Scientist: What is the starting design, and how does it sit? It is a 123-residue nanobody against a PucR C-terminal helix-turn-helix domain-containing protein from Lactobacillaceae.

The target sequence is: MKKLSRVQDSRLYPEEMDQLLENHEMFETIREFFRQNESVKKTSQALITHPNTVRYRLEMIYKRTGLDYRLTNDKFLIYIAFIKKLLAKVNNE

The nanobody starts as: QVQLQESGGGLVQPGGSLRLSCAASGDISNVIAMGWYRQAPGHQRELVAVKFLDGREFYTESVKGRFTISRDNARKMVYLQMNSLKPEDTAVYYCNAAALVLRGGDVYVPFYWGQGTQVTVSS

Folding the sequences together gives this model.
Amino acid sequence: MKKLSRVQDSRLYPEEMDQLLENHEMFETIREFFRQNESVKKTSQALITHPNTVRYRLEMIYKRTGLDYRLTNDKFLIYIAFIKKLLAKVNNE
Amino acid sequence: QVQLQESGGGLVQPGGSLRLSCAASGDISNVIAMGWYRQAPGHQRELVAVKFLDGREFYTESVKGRFTISRDNARKMVYLQMNSLKPEDTAVYYCNAAALVLRGGDVYVPFYWGQGTQVTVSS
């Protein structure tokens, strides 16, 4: 018999992802990475920092959460977490 | 709540095309993304394509360039145009919606699922 629940209220991604997004530099790096169509080079230029710093921050996502920004399903989950944080900022204005 | 109903599945030869449709009903005001997952026998359900409210689209690598997600807001529809179909695309395809819910100062992201539609690519 299959489970009949139609609403999924379980955690989609580790809570460490939400904790990581509390850090301003991580939030801005993730925002700019997606804005620049996932280009590390363009992201580093927009943030006025070295590409290795951007790579380090993106790798920190994997180290802390297990989500790999290069994998489509994990990018999807990272982006959901980002949108969630962005909307939380708006609600606290 | 959100109700999702898929259609458009079927049997098609390799190289063929299908267009999947998903009709959304109920309260969709807090839906931030809609998309498609698939599950082949013996495999876990995997993301195929998703489109966010801001227009951002993600595709799994194996379907890039062949599949296109689109949305008709007036009809509350989301579509998956599947071209150049391969036997490995054979699966049950599920429509999915992600919503944002505020609860006690926290933000949650419940998923809603359709019943699924079978796509079979076979010579």

Colleague: Every structure and binding outcome here is a computational prediction, not a measurement. Numbering runs sequentially along each chain, with no antibody scheme.

The nanobody lies against a target helix bearing Phe76, Tyr79, Ile80 and Ile83. Its CDR2 loop covers these with Val50, Phe52 and Phe58, while its Asp54 and Arg56 hydrogen-bond to target Tyr79. Its CDR3 loop reaches target Asp9, Leu12, Lys84 and Leu87.

Scientist: Which way does binding move with leucine in place of both Phe52 and Phe111 in the nanobody?

Colleague: Downward, in the prediction. Both rings originally touch target Phe76 and Ile80, with Phe52 also meeting target Tyr79 and Phe111 target Leu12. Smaller leucines may leave gaps, but this mutant has no reliable pose, and neither edit can be singled out.

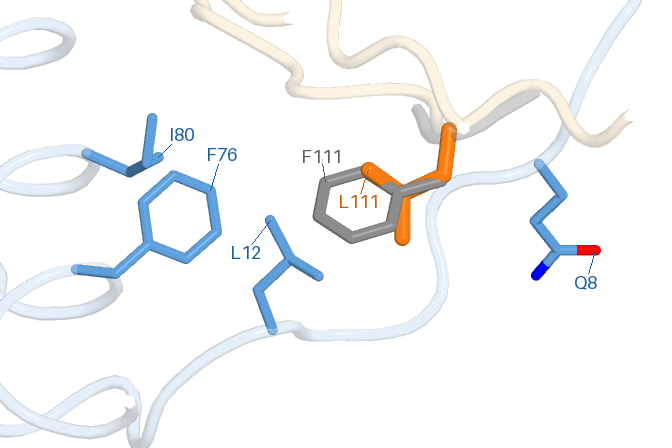
Leucine in place of Phe111 near target Leu12, Phe76 and Ile80, with the old side chain gray, the new one orange and target residues blue. Each close-up shows one of several predicted models, with close polar atoms joined by dashes; the description keeps to bonds found in a majority of the models.

Scientist: In which direction does tyrosine in place of Phe58 push binding?

Colleague: Sharply downward, as modelled. This CDR2 ring nestles among target Phe34, Lys75, Phe76 and Tyr79. The mutant cannot be placed with confidence, but the site may lack room or a partner for the added hydroxyl.

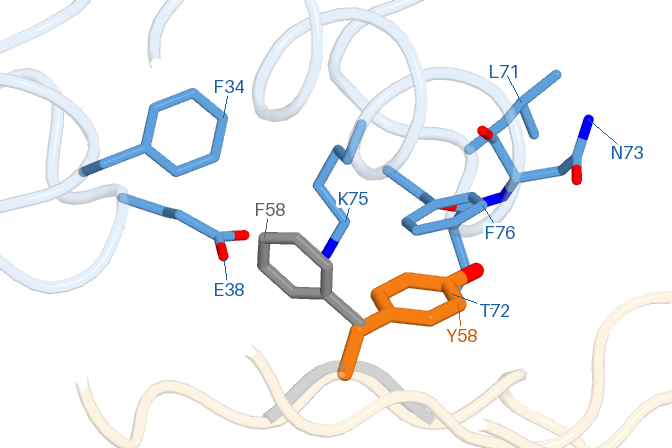
Tyrosine in place of Phe58, laid onto the earlier pose, near target Phe34, Glu38, Lys75 and Phe76.

Scientist: With histidine in place of Arg103 and glutamate in place of Phe111, does the binder hold on any differently?

Colleague: Yes, it is predicted to lose hold. Histidine is a poor substitute in Arg103's salt bridge to target Asp9, and glutamate brings charge to a hydrophobic patch. Either could matter, and the mutant's position is too uncertain to say more.

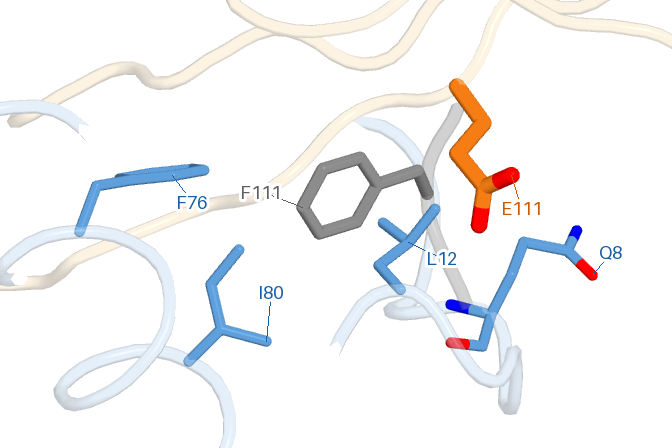
Glutamate in place of Phe111, near target Leu12, Phe76 and Ile80.

Scientist: Could leucine in place of Val50 strengthen binding?

Colleague: No, predicted binding falls a long way. Val50, in CDR2, rests against target Phe76. No dependable pose emerges, though one extra carbon may be too much for a snug spot.

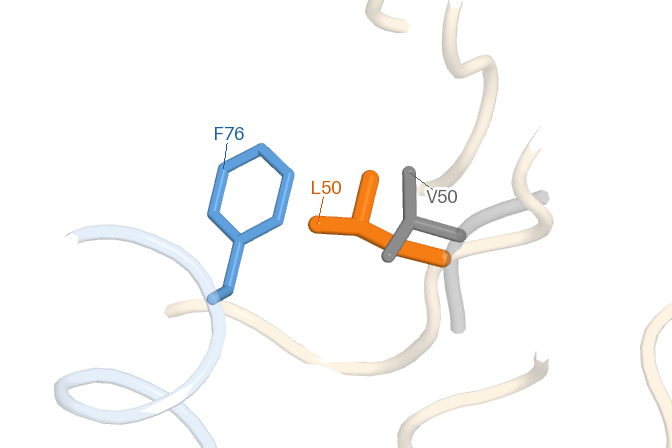
Leucine in place of Val50, beside target Phe76.

Scientist: With threonine in place of Phe58, does the mutant still hold on as well?

Colleague: No, it is expected to hold far less well, and its placement is unresolved. Threonine is probably too short to span target Phe34, Phe76 and Tyr79. Together with the tyrosine result, this suggests a site fitted to an unadorned ring.

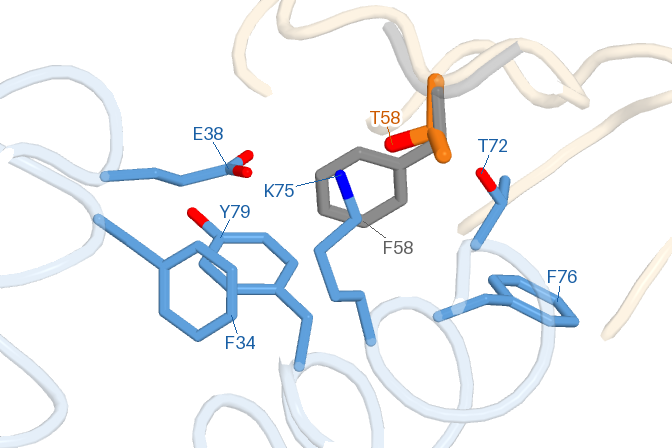
Threonine in place of Phe58, laid onto the earlier pose, near target Phe34, Lys75, Phe76 and Tyr79.

Scientist: Is tryptophan in place of Phe111 better, worse or the same as the working design?

Colleague: Worse, by prediction. This lone edit keeps an aromatic side chain at target Leu12, Phe76 and Ile80, yet yields no trustworthy pose. I infer that ring size and shape matter as well as hydrophobicity.

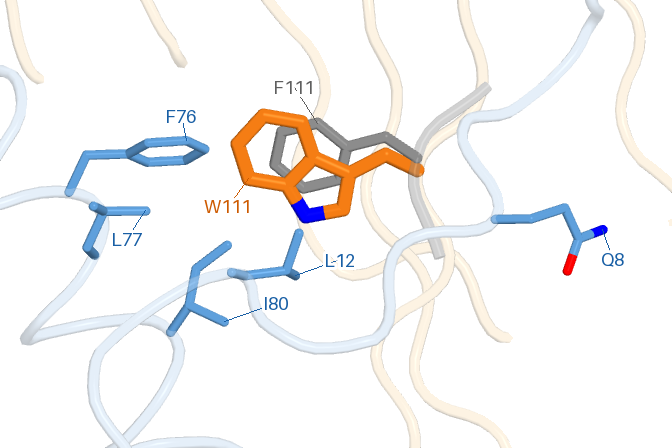
Tryptophan in place of Phe111, near target Leu12, Phe76, Leu77 and Ile80.

Scientist: Where does binding go with isoleucine in place of both Leu100 and Phe111?

Colleague: Steeply down, the models say, with no settled pose. In CDR3, Leu100 touches target Leu87, and Phe111 covers the Phe76 patch. Isoleucine branches close to the backbone and may fit either site poorly, but the two effects cannot be separated.

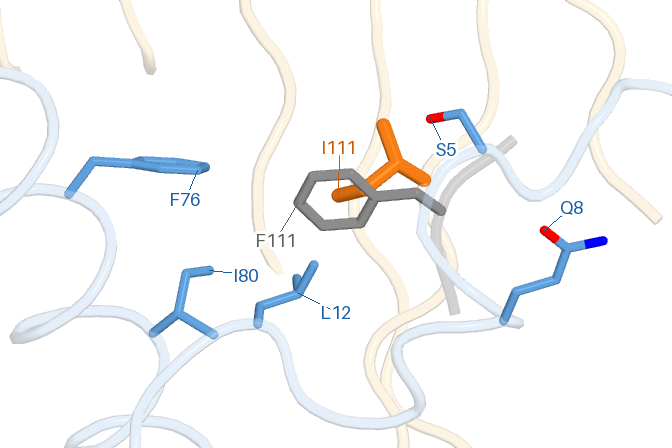
Isoleucine in place of Phe111, near target Leu12, Phe76 and Ile80.

Scientist: Which way do valine in place of Ala98 and leucine in place of Val107 push binding?

Colleague: Upward, as computed, so this mutant becomes the working design. Both edits are in CDR3. Ala98 has no consistent contact, whereas valine reaches target Ile80. Leu107 still lies against target Lys84, though without valine's backbone hydrogen bond to it. Framework Leu47 also picks up target Asn73. Added hydrophobic packing may explain the gain, but neither edit can claim it alone.

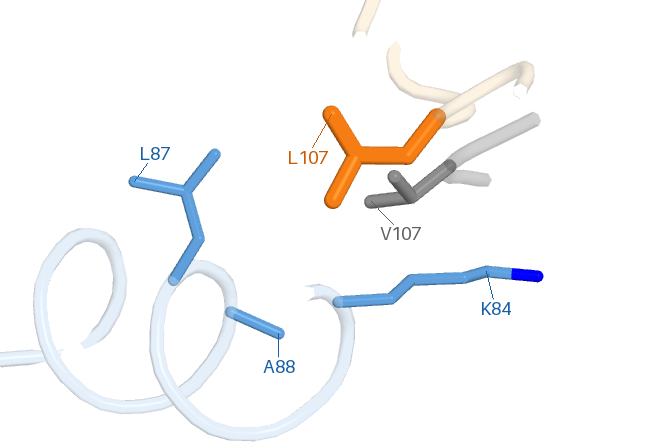
Leucine in place of Val107, near target Lys84, Leu87 and Ala88.

Scientist: If we put aspartate in place of Phe111, does the grip change?

Colleague: Yes, the predicted grip is far weaker, and no convincing pose remains. A short, charged side chain would give up the ring's contacts with target Leu12, Phe76 and Ile80, and burying it would cost favorable interactions with water.

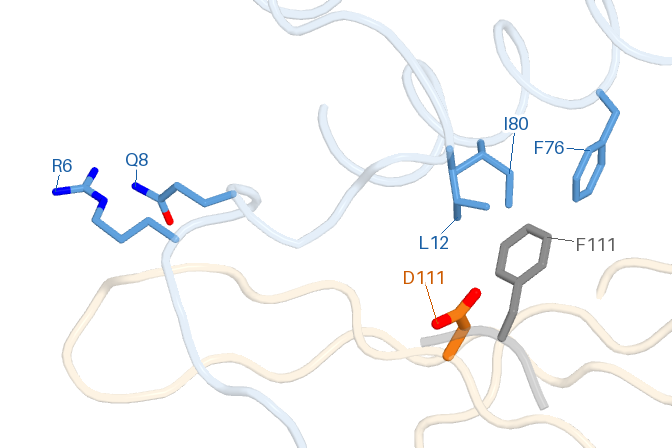
Aspartate in place of Phe111, near target Leu12, Phe76 and Ile80.

Scientist: Could tyrosine in place of Phe52 boost binding?

Colleague: No, it is expected to reduce binding greatly. Phe52 sits against target Phe76, Tyr79 and Ile80. The mutant's arrangement is uncertain, but a hydroxyl may crowd this largely nonpolar site or go without a hydrogen-bond partner.

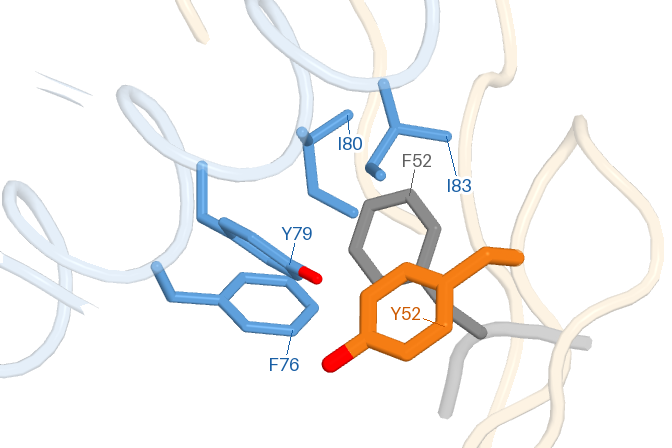
Tyrosine in place of Phe52, near target Phe76, Tyr79, Ile80 and Ile83.

Scientist: Does the binder hold on as well with isoleucine in place of Arg56?

Colleague: Yes, and far better in the prediction, so this edit joins the working design. Arg56 touches target Phe34 and Tyr79, hydrogen-bonding to the former's backbone and to the latter. Isoleucine keeps only the packing against Tyr79, and the binder's Leu47 lets go of target Thr72 and Asn73. Those losses don't explain the gain. Perhaps a compact hydrophobic group costs less to settle against that ring than a flexible, charged one.

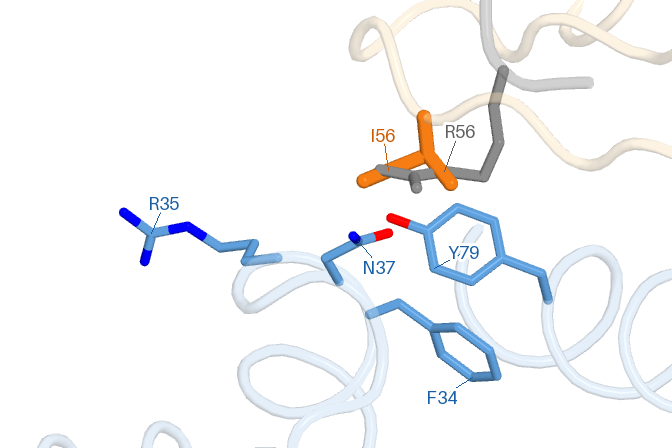
Isoleucine in place of Arg56, near target Phe34, Arg35 and Tyr79.

Scientist: How do leucine in place of Phe52 and glutamate in place of Tyr108 compare with the working design?

Colleague: Far worse, as modelled. Phe52 by now also reaches target Ile83, but leucine keeps only target Phe76 and Tyr79. In CDR3, Tyr108 leans on target Arg6 and Asp9, while glutamate finds no lasting partner. The binder shifts, making a few contacts elsewhere, but its Ile32 leaves target Ile83. Losing either ring could contribute.

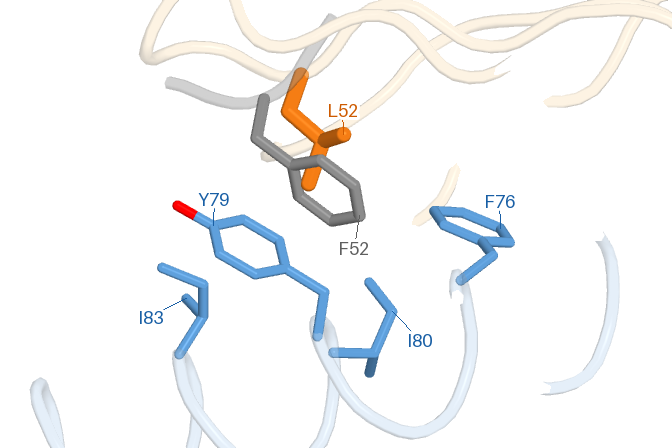
Leucine in place of Phe52, near target Phe76, Tyr79, Ile80 and Ile83.

Scientist: Which way does binding move with arginine in place of Asp106 and histidine in place of Tyr108?

Colleague: Far downward, by prediction. Asp106 has no regular partner, and Tyr108 meets target Arg6 and Asp9. Both new CDR3 side chains instead touch target Leu12, which the binder's Val109 loses. The pose moves, parting Phe52 from target Ile80 and breaking Tyr59's backbone hydrogen bond to target Thr72. Together, the edits seem to trade away better contacts than they make.

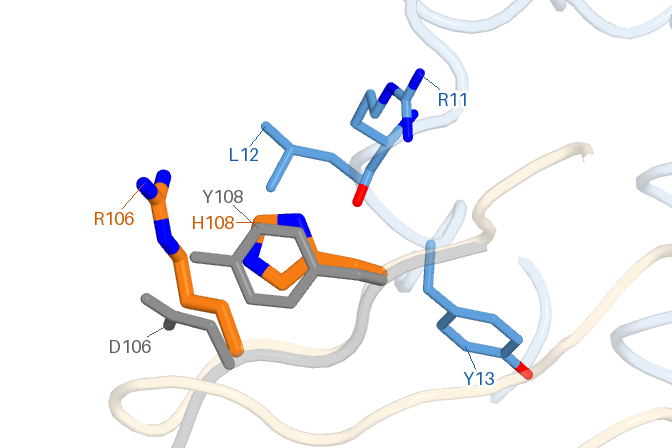
Histidine in place of Tyr108 and arginine in place of Asp106, with the old binder laid onto the new pose, near target Arg11, Leu12 and Tyr13.

Scientist: In which direction do valine in place of Phe52 and phenylalanine in place of Leu100 push binding?

Colleague: Downward, the computation suggests. Phe100 adds target Ile80 and Ile83 to leucine's contacts with target Lys84 and Leu87. Valine, however, retains only target Tyr79, and as the binder shifts, its Ile32 loses target Ile83. The new ring may not make up for the missing one, though neither edit appears alone.

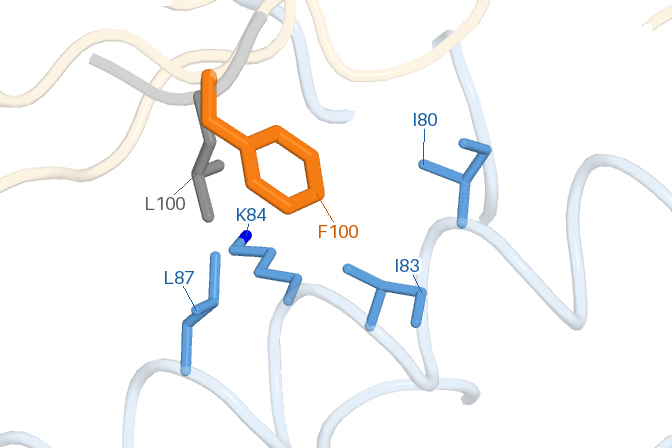
Phenylalanine in place of Leu100, near target Ile80, Ile83, Lys84 and Leu87.

Scientist: With arginine in place of Leu102, does the binder hold on any differently?

Colleague: Not really; predicted binding is about the same, and the edit is not kept. Leu102, in CDR3, has no stable contact in the working design. Arginine forms a salt bridge with target Glu93, but the pose shifts and Phe52 loses target Ile83. A bridge to the very end of the target chain may be too exposed to add much.

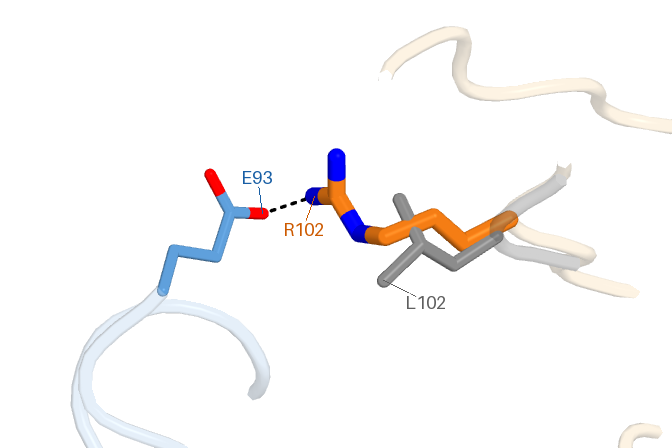
Arginine in place of Leu102, beside target Glu93.

Scientist: Could phenylalanine in place of Val98 improve binding?

Colleague: No, a large drop is predicted. Val98 only grazes target Phe76 and Ile80. The new ring presses against Phe76, while the binder's Phe111 loses its own contact there. The two rings probably compete for space, so position 98 seems to suit something small.

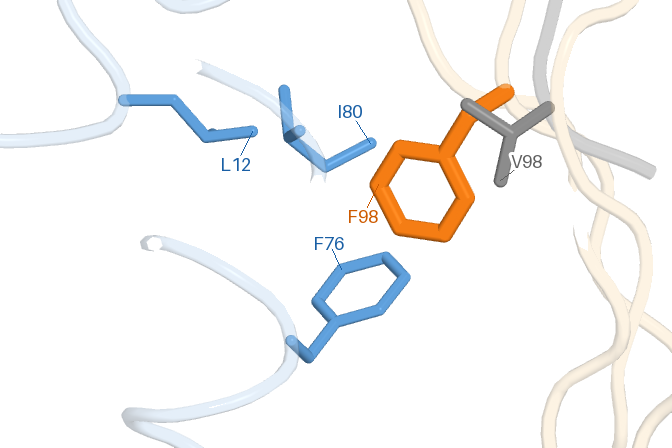
Phenylalanine in place of Val98, near target Leu12, Phe76 and Ile80.

Scientist: Does it hold on as well with glycine in place of Asp54 and glutamate in place of Arg103?

Colleague: No, far less well, as modelled. Glycine gives up Asp54's hydrogen bond and packing with target Tyr79. Arg103 no longer has a steady partner in the working design, and glutamate just brushes target Arg6. The binder moves, and its Leu100 takes over target Ile83 from Phe52. The lost Tyr79 bond is a plausible cause, but the edits come together.

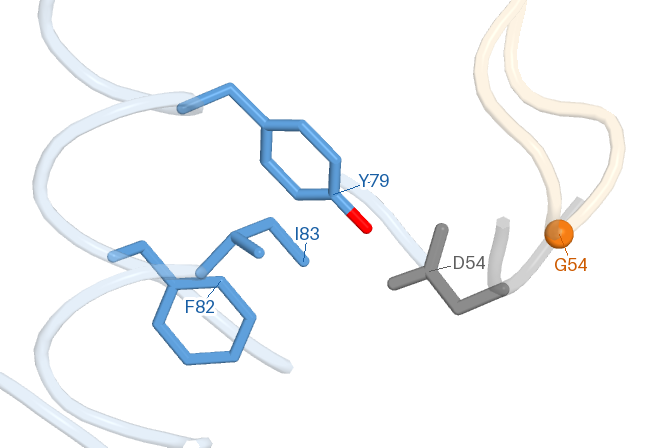
Glycine in place of Asp54, near target Tyr79, Phe82 and Ile83.

Scientist: Which design comes out best overall?

Colleague: The one with valine in place of Ala98, leucine in place of Val107 and isoleucine in place of Arg56. It is predicted to bind far better than the start, with a confidently modelled interface.

Its sequence is: QVQLQESGGGLVQPGGSLRLSCAASGDISNVIAMGWYRQAPGHQRELVAVKFLDGIEFYTESVKGRFTISRDNARKMVYLQMNSLKPEDTAVYYCNAVALVLRGGDLYVPFYWGQGTQVTVSS

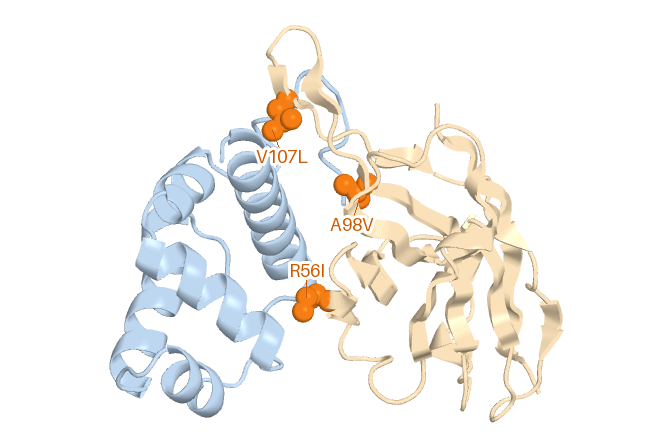
The whole final complex, with the target pale blue, the binder pale orange and side chains that differ from the start as orange spheres.

Scientist: So what does this target want from a binder?

Colleague: The predictions favor closely fitted hydrophobic cover over target Phe76, Tyr79, Ile80 and Ile83, extending to Phe34 and Leu12. On the binder, that means phenylalanine at 52, 58 and 111, valine at 50, and isoleucine rather than arginine at 56. Valine at 98 and leucine at 107 are favored as a pair. Asp54's hydrogen bond to target Tyr79, Leu100 against target Leu87 and Tyr108 against target Arg6 and Asp9 look worth keeping, though those positions change only alongside others.

The predictions argue against hydroxyls on the rings at 52 and 58, smaller replacements for the three phenylalanines, charge or a larger ring at 111, leucine at 50 and a ring at 98. An extra salt bridge at the edge brings no predicted gain, and the fit of the central side chains appears to matter more than added contacts.